Designing a minibinder against a MerR family transcriptional regulator

A methionine flanked by two glutamates stands out near the C-terminal end of this target, a MerR family transcriptional regulator from the Terrabacteria group (the sequence may cover just one domain). The site around it spans helices and a connecting loop, mixing hydrophobic side chains with charged ones. The binder was a helical miniprotein of 82 residues.

Target sequence: MGLFNKGEDVPRYVISVAARLVGTTPHKLRAYERAGLISPARTEGNIRLYSDRDIQRLRRINALTQRGVNLAGVKLILEMEEKRGGR

Starting binder: SPEEARELRRALASFRRSLRRLAERAAESMPPEEARRIREGSRRPDSESVIRIVAAAGRSSGPNLQSHLRALRESLRRLLRQ

The two are predicted to dock like this:
Amino acid sequence: MGLFNKGEDVPRYVISVAARLVGTTPHKLRAYERAGLISPARTEGNIRLYSDRDIQRLRRINALTQRGVNLAGVKLILEMEEKRGGR
Amino acid sequence: SPEEARELRRALASFRRSLRRLAERAAESMPPEEARRIREGSRRPDSESVIRIVAAAGRSSGPNLQSHLRALRESLRRLLRQ
Repeated sequence: MGLFNKGEDVPRYVISVAARLVGTTPHKLRAYERAGLISPARTEGNIRLYSDRDIQRLRRINALTQRGVNLAGVKLILEMEEKRGGR
Repeated sequence: SPEEARELRRALASFRRSLRRLAERAAESMPPEEARRIREGSRRPDSESVIRIVAAAGRSSGPNLQSHLRALRESLRRLLRQ
């Protein structure tokens, strides 16, 4: 476990900033969370905070949706990609 | 182990069958050139072929396509448990 891995997991971005970094809207980020595709950290005030790793995953989710993949399909593709990468 | 290899082969075959069924359903609603690409990708599937097939299926709102997508996810989950 390296320090760089922990840095990528540090919650940093509120939803408006995360949406801008991903190139989408807060509404879509909330929809991705409801679909179980992302699980950002929460502050004590229940404010979502996205990490750099969350941004990377969100960019992939958003790119797949722009290619016409619905959210059920995105879940399938992410499961496939994560396990192949882990092999 | 030979048992693990057999289980993996069965899981792969099941996944490939589900992918071909999804591809065929999606291709039925496409122009011939797109249908050909979708069907061909299902015969030698790689990550891009799977993405293309799932995207094509997602553009269709038919209930049969949704059930085929669920079956594909189930077969993938079995494969990943190997």

All structures and outcomes described here were model predictions, and none came from an experiment.

The starting binder met the target mainly through its helices 3 and 4. Each trial applied one or more swaps to the working design, meaning the best one so far, and was compared with it. Below, the target's residues are always marked as such, and all others belong to the binder.

1. Ile51Leu and Ala55Trp changed helix 3, where Ile51 had packed against target Leu64 and Ile77, and Ala55 against target Val69. The pair was predicted to destabilize the complex severely, and no reliable binding pose emerged. Tryptophan may have been too large for alanine's space, or leucine's different branching may have spoiled the fit.

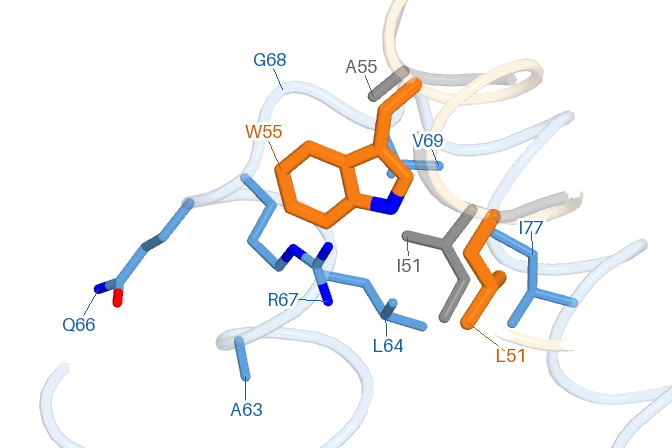
Ile51Leu and Ala55Trp, overlaid on the earlier pose near target Leu64, Val69 and Ile77, with old side chains gray, new ones orange and target residues blue. These views use one predicted model apiece and draw its polar contacts as dashes; the discussion ignores those that don't recur across predictions.

2. Val50Arg replaced a helix 3 residue resting on target Met80, while Leu69Ile changed a helix 4 residue that only grazed target Asn70, Ala72 and Leu76. Together they were predicted to destabilize the complex greatly, leaving its arrangement uncertain. A long, charged arginine seemed a poor substitute for valine against methionine, though the isoleucine could also have contributed.

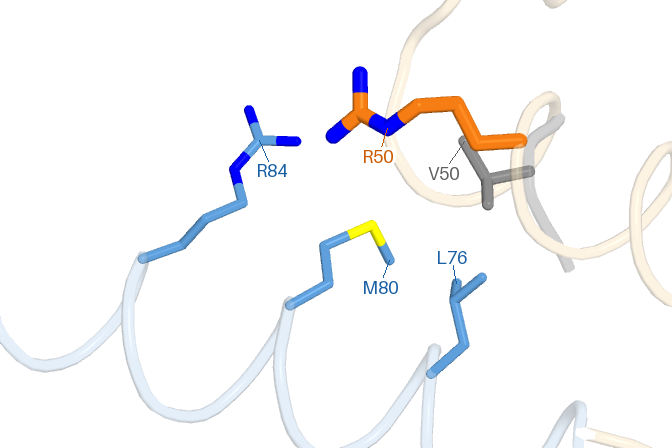
Val50Arg, overlaid on the earlier pose, with target Leu76, Met80 and Arg84.

3. This trial combined Val54His, Ala55Ser and Arg73Ile. Val54 had sat against target Gly73 and Ile77, Ala55 against target Val69, and Arg73, on helix 4, against target Leu76. A large destabilization was predicted, with no dependable placement of the binder. Both helix 3 swaps brought polar groups to a nonpolar surface, which may have been costly.

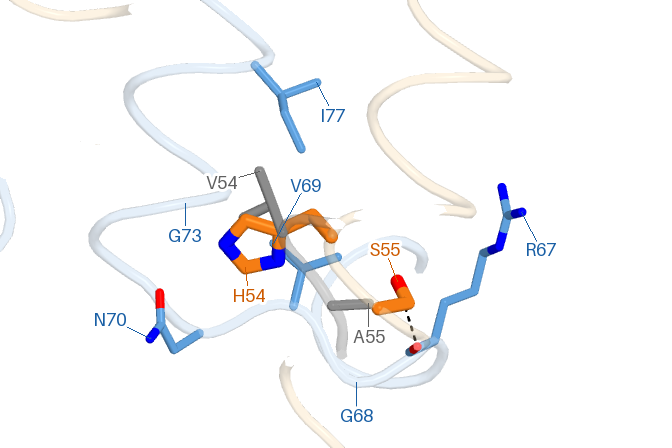
Val54His and Ala55Ser beside target Val69, Gly73 and Ile77.

4. Val50Ala was tried with Gly58Phe and Leu69Ile. Val50 had covered target Met80, Gly58 on helix 3 had brushed target Asn70, and Leu69 had made only light contacts. The set was predicted to destabilize the complex sharply and gave no trustworthy pose. Alanine may have left the methionine poorly covered, or phenylalanine may have crowded the target's loop.

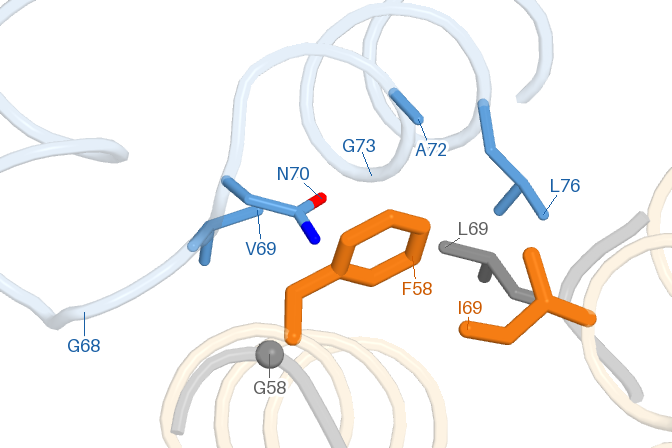
Gly58Phe and Leu69Ile, overlaid on the earlier pose near target Asn70, Ala72 and Leu76.

5. Leu8Ile, Val54Ala and Arg73Met came next. Leu8 on helix 1 had scarcely reached target Arg87, whereas Val54 had packed on target Gly73 and Ile77, and Arg73 on target Leu76. These swaps were predicted to destabilize the complex, and the new contacts could not be resolved. One possible cause was a gap at position 54, since glycine offers no side chain to meet a shortened partner.

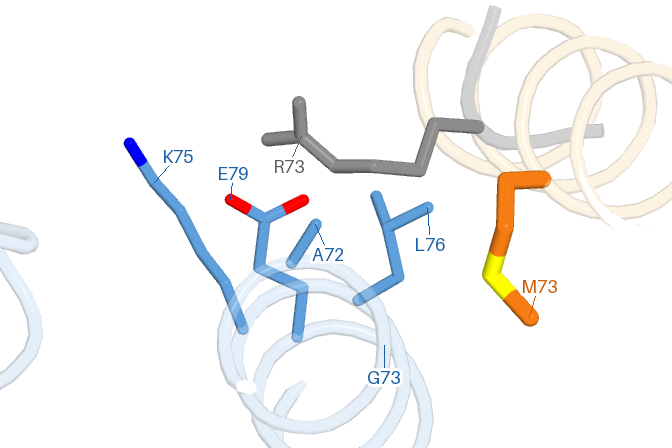
Arg73Met near target Lys75, Leu76 and Glu79.

6. Leu80Arg was made alone, near the end of helix 4, where leucine had lain against target Glu79 and Lys83. It was predicted to stabilize the complex and was carried forward. The arginine only lightly touched target Glu79, Glu82 and Lys83, while the binder's Leu76 gained packing on target Glu79. A positive side chain plausibly suited this glutamate-rich edge better than leucine, although no salt bridge from it appeared.

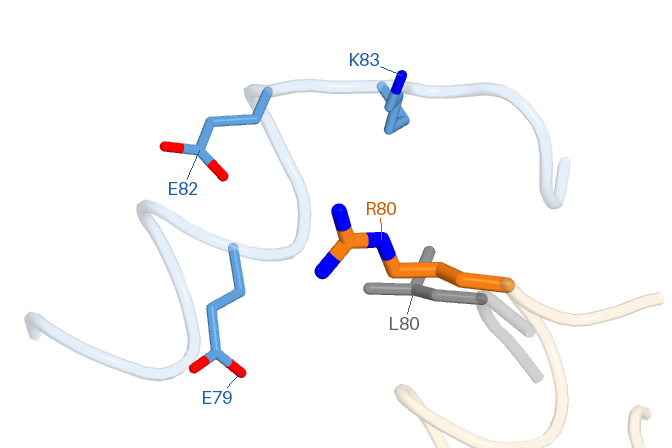
Leu80Arg with target Glu79, Glu82 and Lys83.

7. Val50Trp, another single swap, enlarged the side chain that met target Met80. The prediction was a much less stable complex, without a well-defined pose. Tryptophan is hydrophobic too, so size and shape were the likelier problem. Together with the arginine and alanine variants, this suggested a snug space suited to valine.

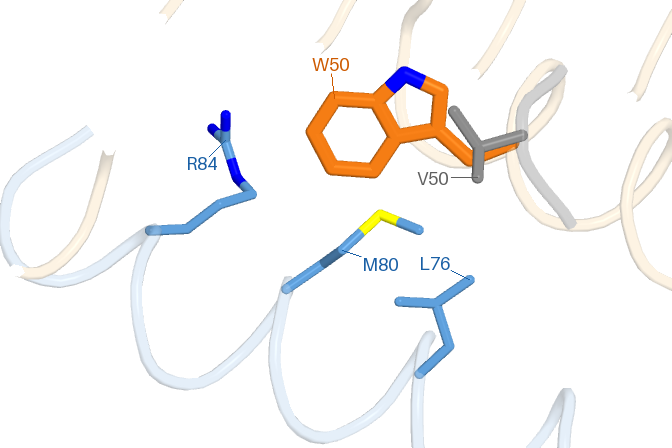
Val50Trp beside target Leu76, Met80 and Arg84.

8. Ser47Ala, Arg52Ile and Arg73Tyr were combined. On helix 3, Ser47 had skimmed target Met80 and Arg84, and Arg52 had skimmed target Arg67. In the current working design, Arg73 packed on target Leu76 and the like-charged Lys75, and formed a salt bridge with target Glu79. The trio was predicted to destabilize the complex heavily. No reliable pose remained to show whether the lost charges or the aromatic ring mattered.

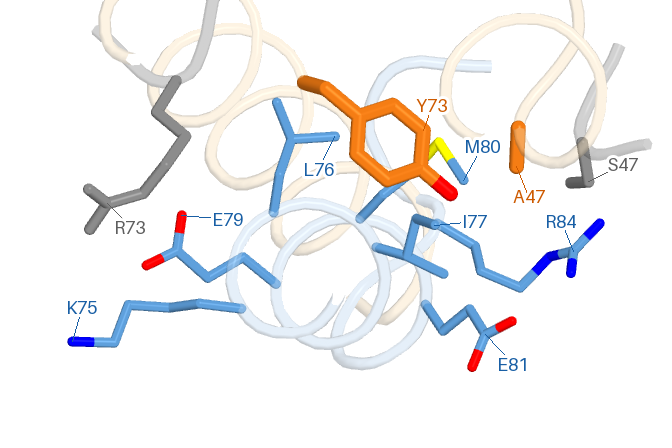
Arg73Tyr and Ser47Ala, overlaid on the earlier pose near target Lys75, Glu79, Met80 and Arg84.

9. Ser47Pro and Glu48Gln altered neighbors early in helix 3. Ser47 had made slight contact with target Met80 and Arg84, and Glu48 had formed a salt bridge with target Arg67. Strong destabilization was predicted, and the binder's position became uncertain. Glutamine keeps glutamate's shape but lacks its charge, so the lost bridge was a plausible cause, as was proline's constraint on the backbone.

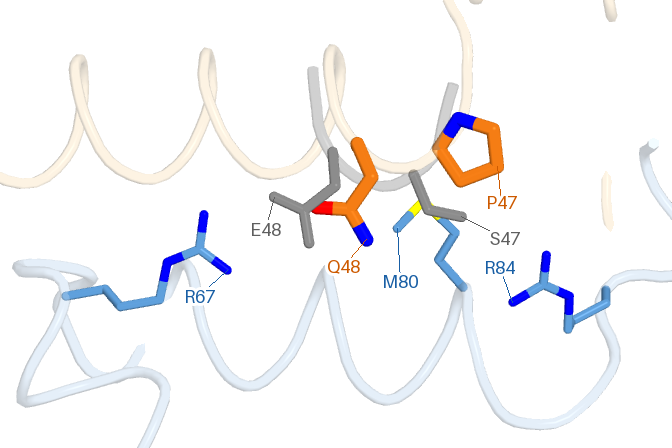
Ser47Pro and Glu48Gln, overlaid on the earlier pose, with target Arg67, Met80 and Arg84.

10. Arg73Ala cut back the side chain that lay along target Lys75 and Leu76 and paired with target Glu79. Predicted stability was essentially unchanged, and the working design stayed as it was. Alanine kept only a faint contact with target Leu76. Relief from the nearby lysine's repulsion may have offset the lost salt bridge and packing, so losing arginine here probably did not explain the earlier setbacks by itself.

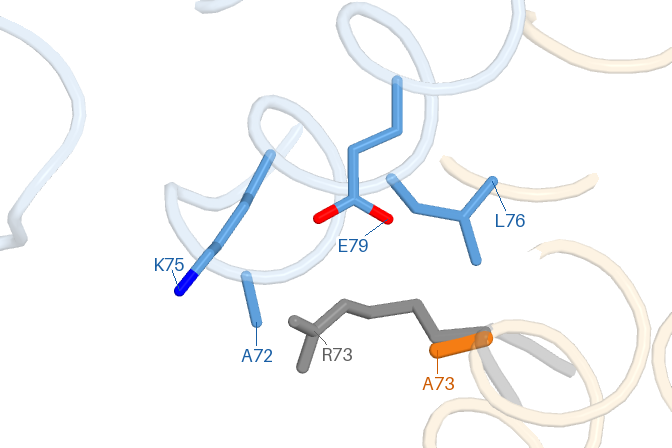
Arg73Ala near target Lys75, Leu76 and Glu79.

11. Arg73Phe changed that same side chain, alongside Leu79Glu at a helix 4 position with no steady target contact. This pair was predicted to destabilize the complex drastically, and no credible pose was found. Since alanine had been tolerated at position 73, either the ring fitted badly or the glutamate disturbed the binder's own packing.

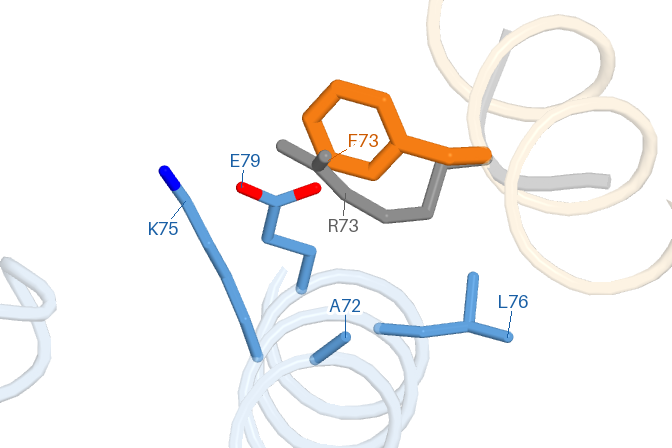
Arg73Phe beside target Ala72, Lys75, Leu76 and Glu79.

12. Ser47Trp, Ala55Val and Leu76Gln went in together. Ser47 had lain at the fringe of target Met80 and Arg84, Ala55 against target Val69, and Leu76, on helix 4, against target Glu79 and Met80. The complex was predicted to be far less stable, with its geometry unresolved. Glutamine may have weakened the hydrophobic cover on the methionine, but added bulk at the other positions was also suspect.

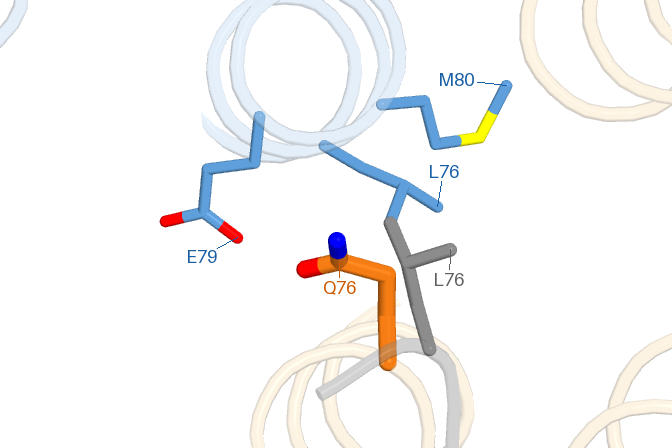
Leu76Gln with target Leu76, Glu79 and Met80.

13. Ile51Gly removed the side chain that packed on target Leu64 and Ile77. On its own, it was predicted to destabilize the complex profoundly, leaving no dependable pose. Glycine probably emptied a central hydrophobic contact, and its flexibility may have loosened helix 3 as well.

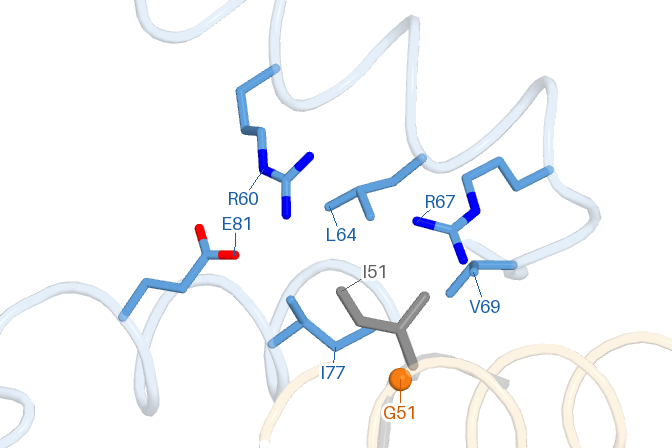
Ile51Gly, overlaid on the earlier pose near target Leu64, Arg67 and Ile77.

14. Glu48Gln returned, now with Arg80Asp. Glu48 had paired with target Arg67, and Arg80 had lightly touched target Glu79, Glu82 and Lys83. A major destabilization was predicted, and the binder could not be placed reliably. Charge offered an explanation for either swap: one removed a salt bridge, and the other put an acid beside target glutamates.

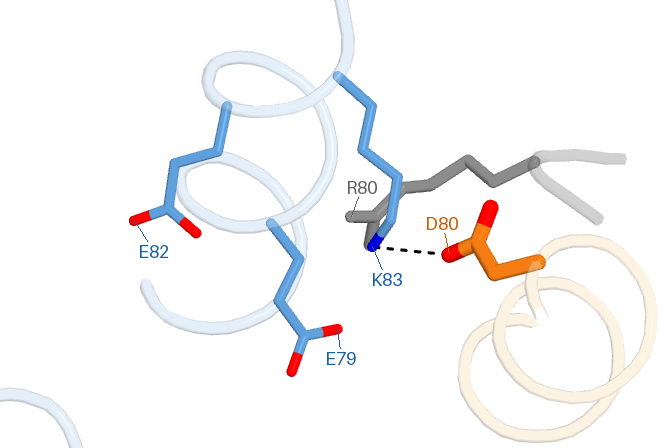
Arg80Asp near target Glu79, Glu82 and Lys83.

15. Val54Ser, Leu76Tyr and Arg80Gln spanned both contact helices. Val54 had rested on target Gly73 and Ile77, Leu76 on target Glu79 and Met80, and Arg80 loosely beside target Glu79, Glu82 and Lys83. They were predicted to destabilize the complex greatly, with no clear pose. A polar serine, a bulky tyrosine and a lost positive charge could each have played a part.

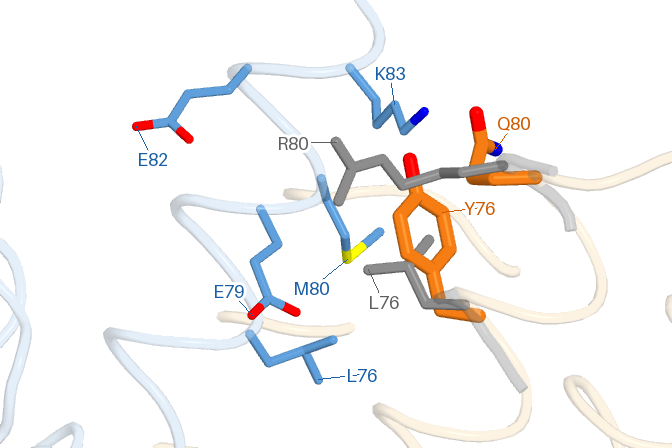
Leu76Tyr and Arg80Gln beside target Glu79, Met80 and Glu82.

16. Ser47Leu enlarged a residue at the edge of target Met80 and Arg84, while Val54Ala shrank the one against target Gly73 and Ile77. The pair was predicted to destabilize the complex severely, and its contacts were unresolved. This matched the earlier loss involving Val54Ala, although every change at Ser47 had also been part of a losing set.

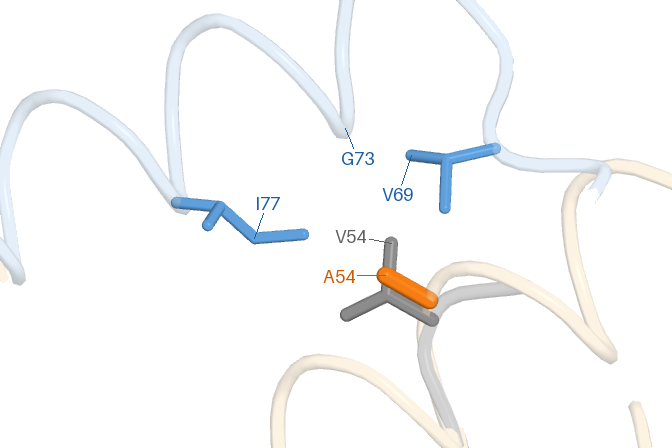
Val54Ala with target Val69, Gly73 and Ile77.

17. Leu19Val on helix 1 and Gln66Asn on helix 4 each shortened a residue that had no steady contact with the target. They were predicted to stabilize the complex substantially, and both entered the working design. Asn66 formed a hydrogen bond with target Asn70, while Val19 stayed out of contact. Elsewhere, Phe15 gained packing on target Met80, Val50 on target Ile77, and Ile51 on target Arg67, whereas Val54 lost its packing on target Gly73 and Ala55 on target Val69. The binder seemed to have resettled, perhaps through the shorter amide's hydrogen bond or altered internal packing, so neither swap could be credited alone.

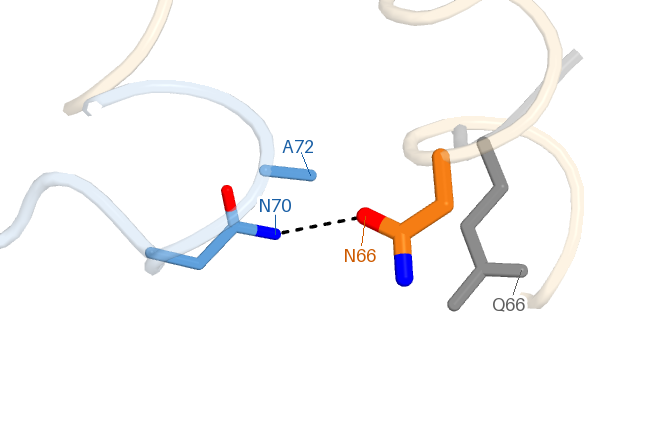
Gln66Asn near target Asn70 and Ala72.

18. Glu28Pro, Val54Ile and Leu72Ile followed. Glu28 on helix 1 had no steady target contact, Val54 by now only brushed target Val69, Gly73 and Leu76, and Leu72 on helix 4 packed against target Leu76. The set was predicted to stabilize the complex, and all three were kept. Ile54 packed on target Val69, Gly73 and Ile77, Ile72 retained the leucine's contact, and Pro28 remained away from the target. Isoleucine's extra carbon may have filled the space over the glycine, though that swap was never isolated.

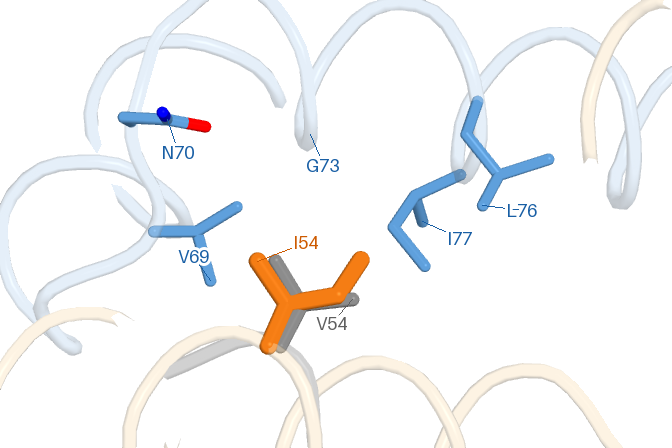
Val54Ile beside target Val69, Gly73 and Ile77.

19. Ala13Glu added a charge to helix 1, where alanine had made no steady target contact. It was predicted to leave stability about the same and was not adopted. Glutamate made no lasting contact either, which probably explained the lack of effect.

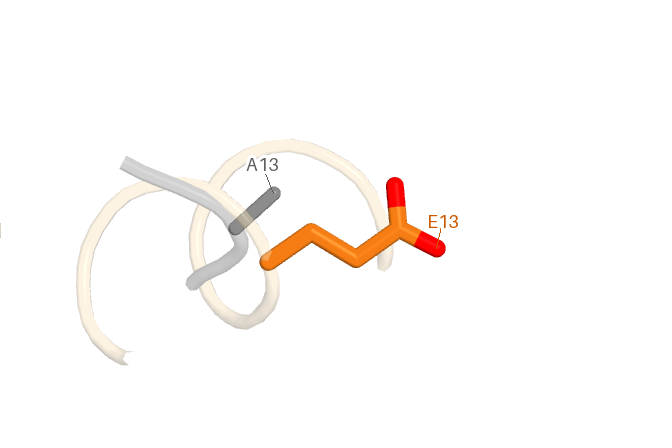
Ala13Glu, with no target residue close enough to be drawn.

The best design overall came from trial 18 and carried Leu19Val, Glu28Pro, Val54Ile, Gln66Asn, Leu72Ile and Leu80Arg. It was predicted to form a far more stable complex than the starting binder, with a confidently modelled interface.

Final binder: SPEEARELRRALASFRRSVRRLAERAAPSMPPEEARRIREGSRRPDSESVIRIIAAAGRSSGPNLNSHLRAIRESLRRLRRQ

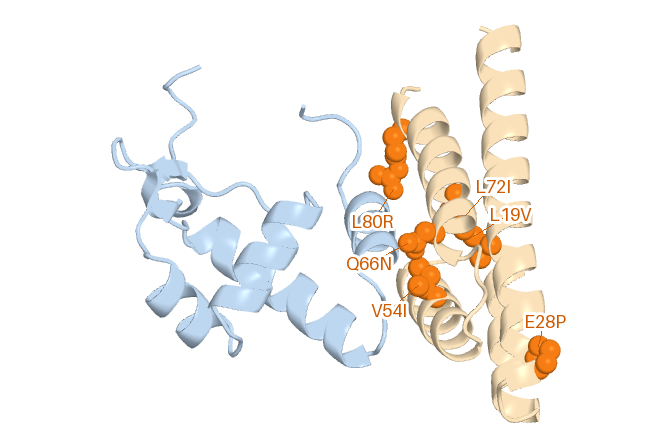
The whole final complex, with the target pale blue, the binder pale orange and side chains that differ from the start as orange spheres.

For this target, the predictions favored closely fitted aliphatic side chains at the center of the interface. On helix 3, that meant Val50 against target Ile77 and Met80, Ile51 against target Leu64, Arg67 and Ile77, and Ile54 over target Val69, Gly73 and Ile77. Helix 4 added Leu69 on target Ala72 and Gly73, Ile72 on target Leu76, and Leu76 on target Glu79 and Met80. Phe15 helped cover the methionine from helix 1.

Around the rim, they favored complementary polar groups: an acid at position 48 for target Arg67, a short amide at 66 for target Asn70, and Arg77 for target Glu79. Arginine was preferred to leucine at 80, where it ended up hydrogen bonding to the backbone of target Met80 and Glu82, despite lying against the like-charged target Arg84. Position 73 accepted either arginine or alanine.

The clearest things to avoid were tryptophan at 50 and glycine at 51, each tested alone. The evidence came only from combined swaps against small or polar residues at 54, glutamine at 48, an acid at 80, aromatic rings at 73, and replacements for Ser47, Ala55 or Leu76.